# Substitutions in a minibinder against a DNA mismatch endonuclease

The target was the DNA mismatch endonuclease (patch repair protein) from Hyphomicrobiales.

Target sequence: MADILSQQERSALMARIKGKDTKPEMLVRRGLFRKGYRFRLHRQVGLSRPDIVLGPRKVAIFIHGCFWHQHDRCRHYRLPKSNIEFWRGKLSKNSLRDRQNVEALHRAGWRVALIWECGARDPDLIEELSGWIDRTQSFFVASEAGGLRSVELIDNLELPPTEK

Starting binder sequence: DDDDDEEDREFIEFLIKKFGDDPEVGPIFKRLKRLAEEEGPRAAIEILEEVALDAYFEMRDEFEEWRRNR

Here is the predicted structure of the unmutated complex.
Amino acid sequence: MADILSQQERSALMARIKGKDTKPEMLVRRGLFRKGYRFRLHRQVGLSRPDIVLGPRKVAIFIHGCFWHQHDRCRHYRLPKSNIEFWRGKLSKNSLRDRQNVEALHRAGWRVALIWECGARDPDLIEELSGWIDRTQSFFVASEAGGLRSVELIDNLELPPTEK
Amino acid sequence: DDDDDEEDREFIEFLIKKFGDDPEVGPIFKRLKRLAEEEGPRAAIEILEEVALDAYFEMRDEFEEWRRNR
Repeated sequence: MADILSQQERSALMARIKGKDTKPEMLVRRGLFRKGYRFRLHRQVGLSRPDIVLGPRKVAIFIHGCFWHQHDRCRHYRLPKSNIEFWRGKLSKNSLRDRQNVEALHRAGWRVALIWECGARDPDLIEELSGWIDRTQSFFVASEAGGLRSVELIDNLELPPTEK
Repeated sequence: DDDDDEEDREFIEFLIKKFGDDPEVGPIFKRLKRLAEEEGPRAAIEILEEVALDAYFEMRDEFEEWRRNR
């Protein structure tokens, strides 16, 4: 199947299906792809649907918006003062699900990376993330304030506390 | 594996539904569908990844949104 697409056809695809401003998840996808990783996007794994799934390696990567996932102690997370009960209820469902999903993946032998959007533009992210993918630590976390870290405990992922 | 192939076939059908009648790019996706039928869906996906990676990622996001809403 040589010459499946001409140069003109390649240009037409890129022009017709053009993205807008680069989203955090696009930075991670491009970086990993250029490093030679291949992966699935939005693949269901158990109860969760990670943004990036490296199936053969049992690696799941989540890119979390700091507001929607209540990034703990993050200067980019601010609960709106108006309609606070509504927002608290809506966001609490996300954070409970996030923790449950990470716990279930971990019990199933998956390694989990959690990239907070505030850490997604760190120029060292792809190098540090790829290094973690190729090693054995259970978790990786990236954030503006916390930096880029391999960690062993779910409590180190900067998810909101589970106060009851 | 079989789940990967099924997802990729569904993705290719989504592209045909969305773009198949487009006079400029529709013929491209129809050729990719024929390639997927002859050599497996992964072969067609690898062409898109190699040639138009950002466009491929955008189409995958649209596909996921479509799947969630059907």

All structures and effects described here were computed, not measured, and real binding may differ.

## F29→W, L35→Y, L48→E, E64→Y

Let us begin with the binder's F29, which lay against target L13 and I17. Binder L35 touched target M1, L48 grazed target L13, and E64 met target H42 and R49. The modelled interaction got weaker than in the parent, our best design so far. The mutant had no reliable placement; perhaps burying a charge beside target L13 was costly.

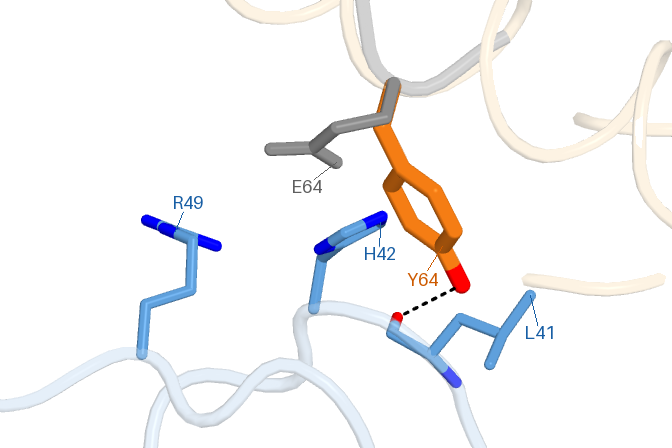
E64→Y near target L41, H42 and R49, with the old side chain gray, the new one orange and target residues blue. Each close-up shows one of several predicted models, with close polar atoms joined by dashes; some don't hold up in repeat predictions, and the text doesn't count them.

## E49→Q, V51→G

In the binder's third helix, E49 rested on target F33, and V51 on target L5 and R10. This mutant scored about level with the parent, which stayed. Q49 still met F33, while G51 hardly reached its neighbors. New contacts elsewhere, including binder A55 with target L13, may have offset the losses.

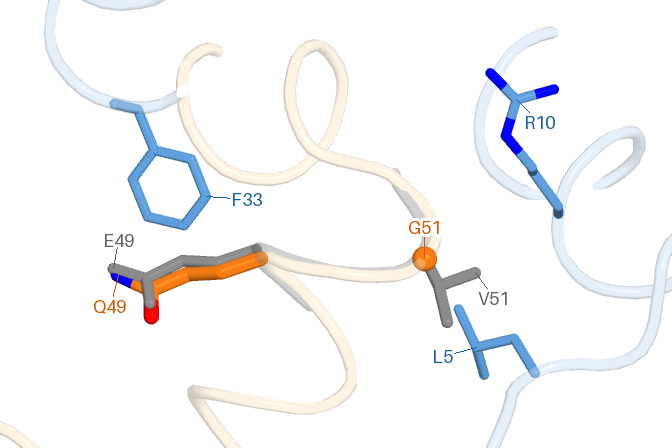
V51→G and E49→Q with target L5, R10 and F33.

## F19→Y, E49→Y, V51→I, F57→E

Binder F57 nestled among target M26, R29, R30, F39 and L41, while F19 touched target R16 and I17. E49 and V51 sat as before. These substitutions were expected to reduce affinity. No dependable pose emerged, possibly because glutamate could not replace a ring against so much nonpolar surface.

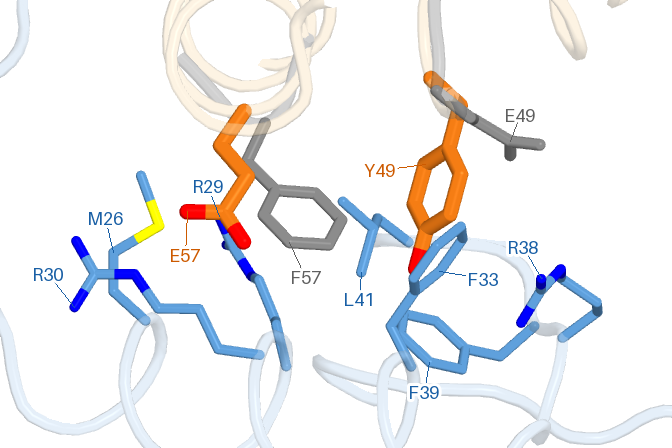
F57→E and E49→Y, overlaid on the parent's pose, near target M26, R30, F33 and F39.

## R31→Y, R42→W, F57→D, D61→S

Alongside F57, binder D61 paired with target K23 and R29 and hydrogen-bonded to H42. Binder R31 engaged target E9 and the I4 backbone, and R42 faced target R40. The mutant was inferior by the score, with an uncertain placement. Losing both the ring and complementary charges was a plausible cause.

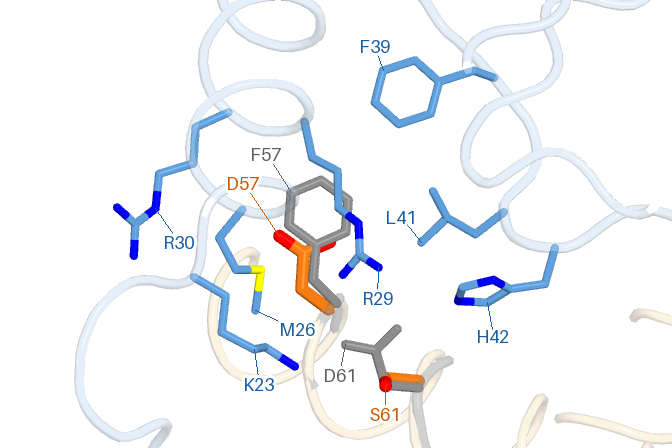
F57→D and D61→S on the parent's pose, with target K23, R29, F39 and H42.

## V25→W, L48→Y, F57→K, D61→Q

Here F57 and D61 changed together with binder V25, which covered target A12, L13 and R16, and L48, at the edge of target L13. The modelled interaction got far weaker, and no convincing complex formed. Lysine may have been repelled by target R29 and R30 just as a nearby acid disappeared.

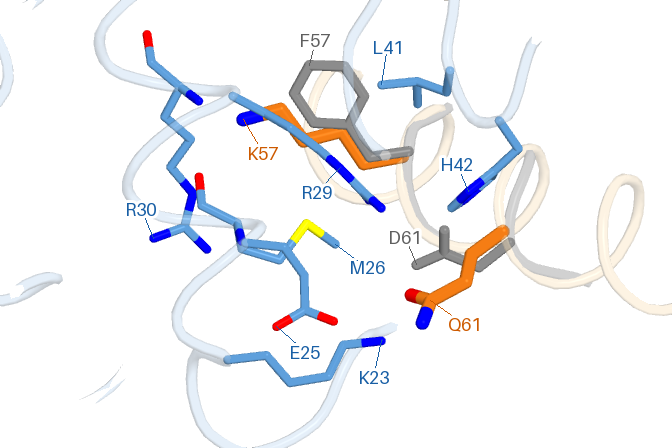
F57→K and D61→Q superimposed on the parent's pose, beside target K23, R29 and R30.

## I28→F, R42→P, V51→R, R60→P

Binder I28 touched target L5, E9 and L13, and V51 met target R10 as well as L5. Binder R42 and R60 both approached target R40, with R60 also touching L41. Affinity was expected to fall, and the pose was unresolved. Prolines lack the backbone hydrogen that helices use, so they may have disturbed the fold.

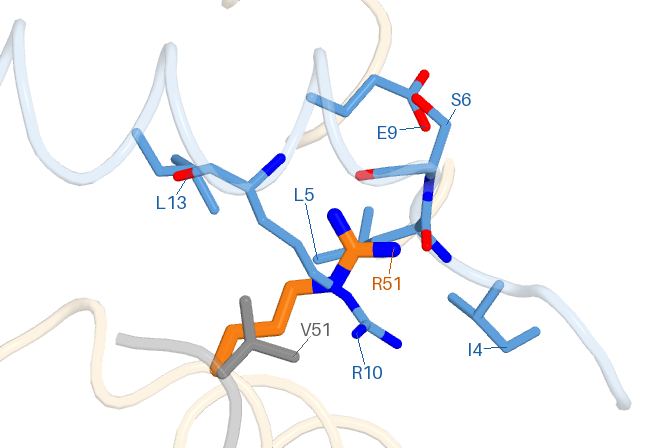
V51→R, placed on the parent's pose, near target L5, R10 and L13.

## D54→P, R60→Y

In the fourth helix, binder D54 formed a salt bridge with target R30, while R60 leaned on target L41. This pair proved inferior by the score. Without a trustworthy pose, we could only suspect the lost bridge or proline's strain on the helix.

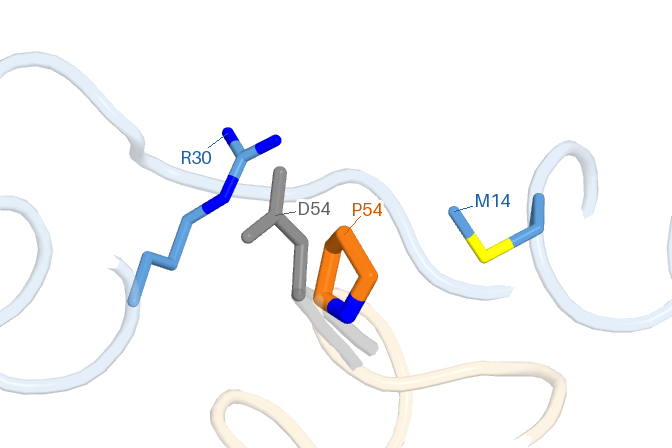
D54→P beside target M14 and R30.

## D22→E, R31→K, L48→R, E64→Q

Binder D22, R31 and E64 paired with target R16, E9 and R49, respectively, and L48 brushed target L13. The modelled interaction weakened, leaving no clear arrangement. Even charge-preserving substitutions alter reach, although placing arginine at a hydrophobic position could equally have been responsible.

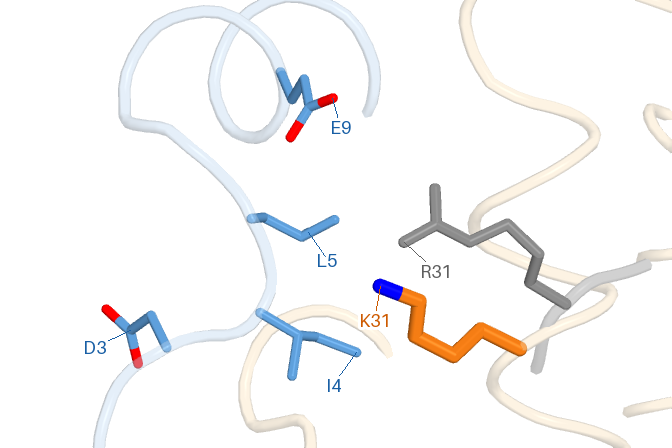
R31→K with target D3, I4, L5 and E9.

## R42→Q, L48→W, D54→Y, E58→R

Binder E58 lay against target G19 and M26, near the bridge from D54 to target R30. Binder R42 faced target R40, and L48 skimmed target L13. The mutant was expected to reduce affinity and could not be placed reliably. Removing acids and adding arginine probably suited this basic region poorly.

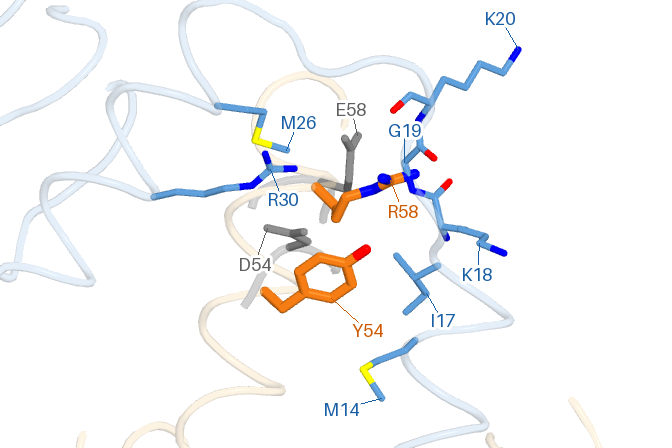
E58→R and D54→Y, mapped onto the parent's pose, near target K20, M26 and R30.

## D8→S, L48→M, L53→F, R67→K

Binder D8 paired with target R40, L53 rested on target F33, and R67 approached target R49; L48 was again included. By the score, this mutant was far inferior. Its pose was uncertain, and the old contacts did not explain so large a drop.

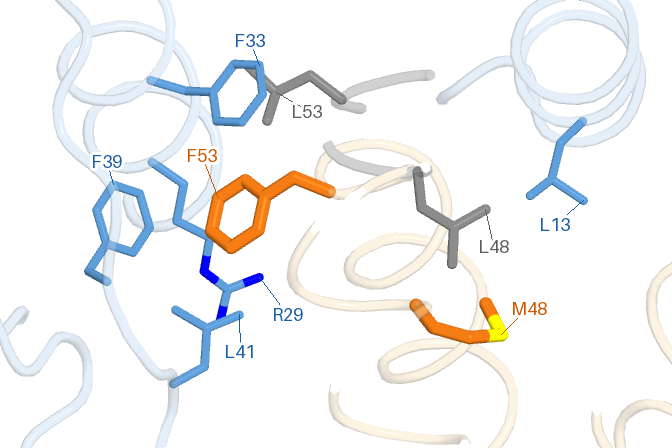
L53→F and L48→M with target L13, F33 and F39.

## F19→V, L48→H, E58→L, R68→K

Binder F19 covered target R16 and I17, E58 met target G19 and M26, R68 neighbored target R49, and L48 bordered target L13. The modelled interaction became much weaker, with no credible pose. Every L48 replacement had accompanied a loss, suggesting a structural role, though none was tested alone.

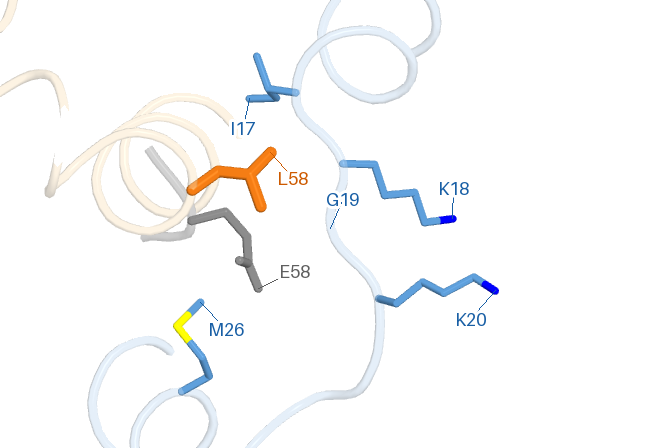
E58→L among target I17, G19, K20 and M26.

## V51→G, E64→M

Recall that binder V51 touched target L5 and R10, while E64 lay on target H42 and bridged to R49. This pair was expected to enhance affinity greatly, and it became the parent.

G51 made a backbone hydrogen bond to target R10, perhaps because losing the side chain allowed a closer approach. M64 kept the H42 contact without the salt bridge, and binder R67 no longer crowded target R49. Since V51→G had made little difference alongside E49→Q, methionine or the combination probably mattered.

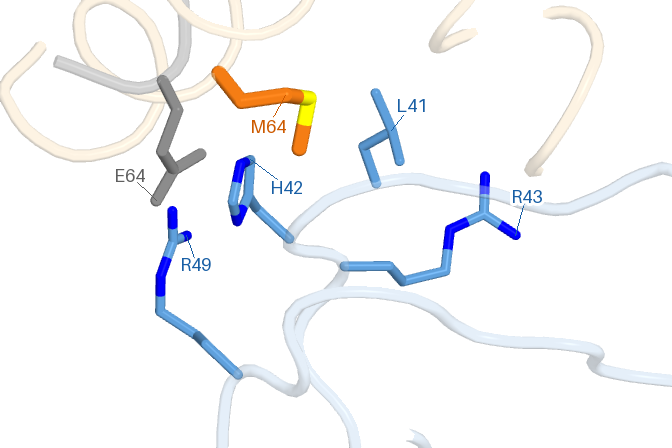
E64→M with target L41, H42, R43 and R49.

## D4→F, R31→A, E50→K, D61→N

In the new parent, binder D4 paired with target R40 and R43, R31 with target E9, E50 with target R38, and D61 with target K23 and R29. The mutant was far inferior by the score and lacked a settled pose. Removing all these complementary charges together likely cost too much.

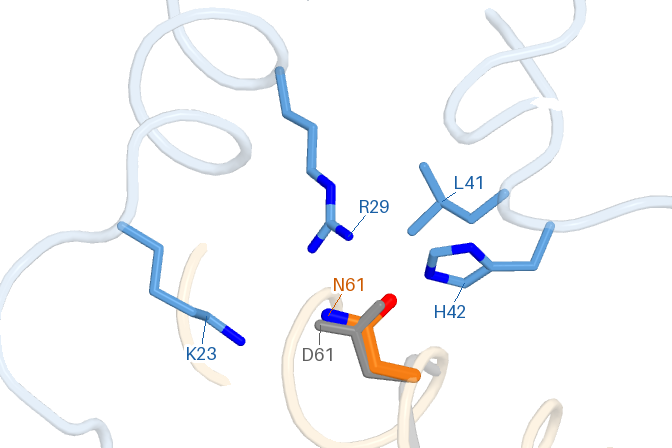
D61→N, overlaid on the parent's pose, near target K23, R29 and H42.

## E49→Q, E58→F, M59→F, R60→Q

Binder E49 touched target F33, E58 target G19 and M26, and M59 target I17. R60 met target L41, close to the like charge of R40. The modelled interaction got stronger, and all four substitutions were carried forward.

F58 now lay on target I17 and K20, and F59 on L13 and R16. Q49 retained target F33, while Q60 scarcely reached L41. Aromatic packing and relief of repulsion may both have helped, despite binder F19 and A55 losing target I17, and F57 losing L41.

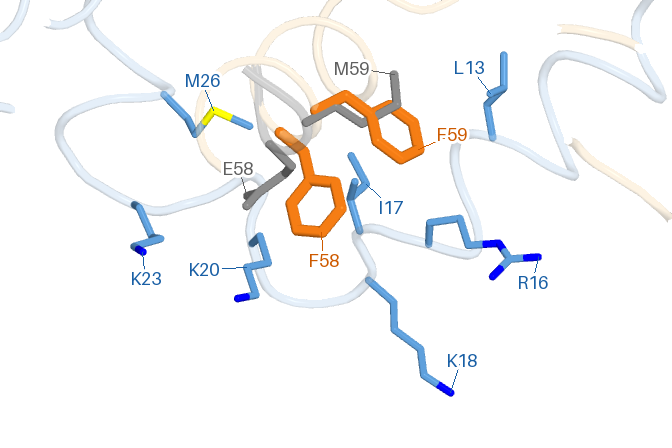
E58→F and M59→F with target L13, R16, I17 and K20.

## D5→E, F19→Y, V25→I, I47→V

By now, binder D5 and F19 had no persistent target contacts. V25 touched target A12 and L13, and I47 met target D3, I4 and L5. Superior by the score, this mutant became the parent.

I25 extended to target R16, which Y19 just brushed and binder F59 released. V47 kept the same partners, and E5 still had none. Isoleucine's extra reach offered a plausible explanation, but was not isolated.

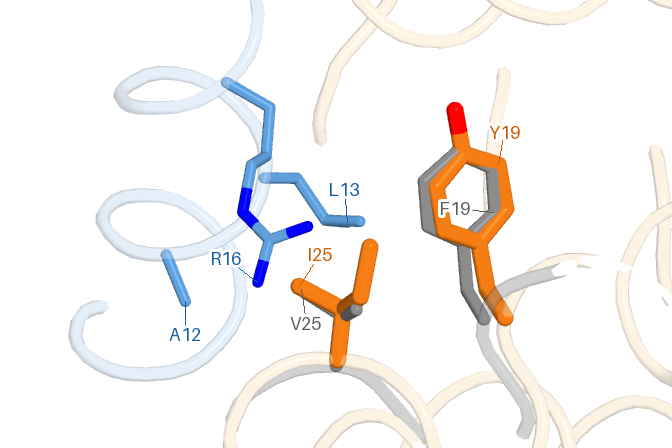
V25→I and F19→Y beside target A12, L13 and R16.

## E24→R, E39→M

Binder E24, in a loop, formed a salt bridge with target R16, whereas E39 sat near the like charge of target D3. Affinity was expected to drop sharply, and no reliable pose remained. Turning attraction to R16 into repulsion probably outweighed any relief near D3.

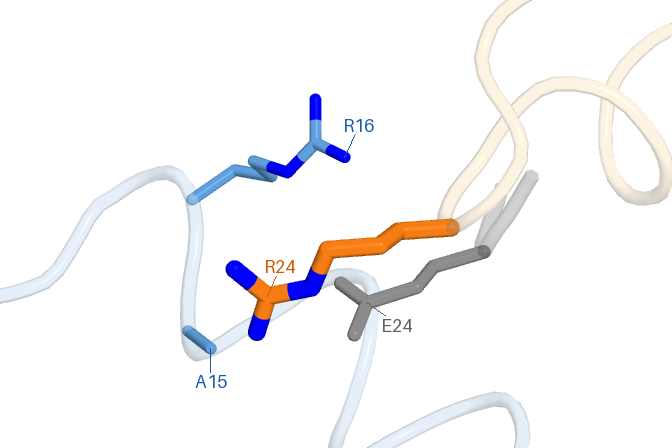
E24→R, set on the parent's pose, with target A15 and R16.

## D4→K, I28→R, F29→W, A55→I

Binder I28, F29 and A55 all converged on target L13, with I28 also touching E9, while D4 paired with target R40 and R43. The modelled interaction got far weaker, and the placement was unclear. Crowding around L13 and charge reversal beside the arginines were both plausible causes.

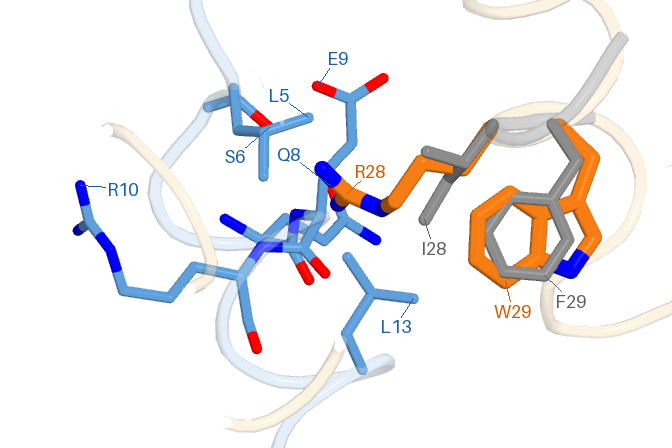
I28→R and F29→W on the parent's pose, near target L5, E9, R10 and L13.

## What the predictions favor

The best design was the mutant that introduced D5→E, F19→Y, V25→I and I47→V, retaining E49→Q, V51→G, E58→F, M59→F, R60→Q and E64→M. It was far superior to the start by the score, with a confidently predicted interface.

Final binder sequence: DDDDEEEDREFIEFLIKKYGDDPEIGPIFKRLKRLAEEEGPRAAIEVLQEGALDAYFFFQDEFMEWRRNR

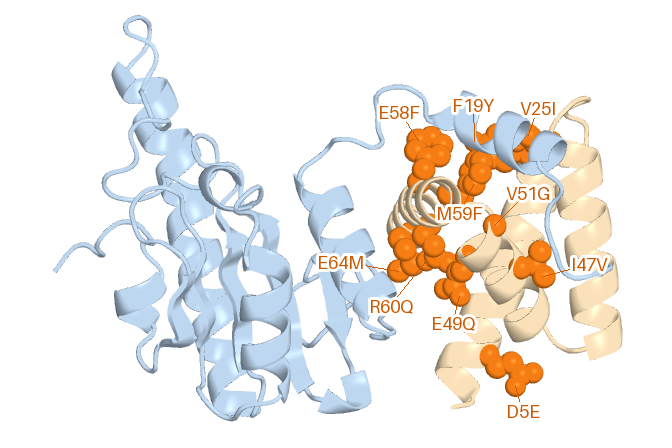
The final complex, with the target pale blue, the binder pale orange and side chains differing from the start as orange spheres.

So what did this target want? The predictions favored hydrophobic cover for target L13 from binder I25, I28, F29, A55 and F59. They favored aromatic rings at binder 57, against target M26, F33 and F39, and at 58, against target I17 and K20. Glycine at 51, bonded to target R10, and methionine at 64, on target H42, worked well together.

Around that packing, they favored complementary charges: binder D4, E7 and D8 by target R40, D22 and E24 by target R16, D54 by target R30, and D61 by target R29. Binder R31 supplied the positive partner for target E9.

They disfavored mutants that charged position 57, replaced L48, put proline in helices, or reversed acids facing target arginines. Because substitutions always came in groups, these lessons remained inferences about each position.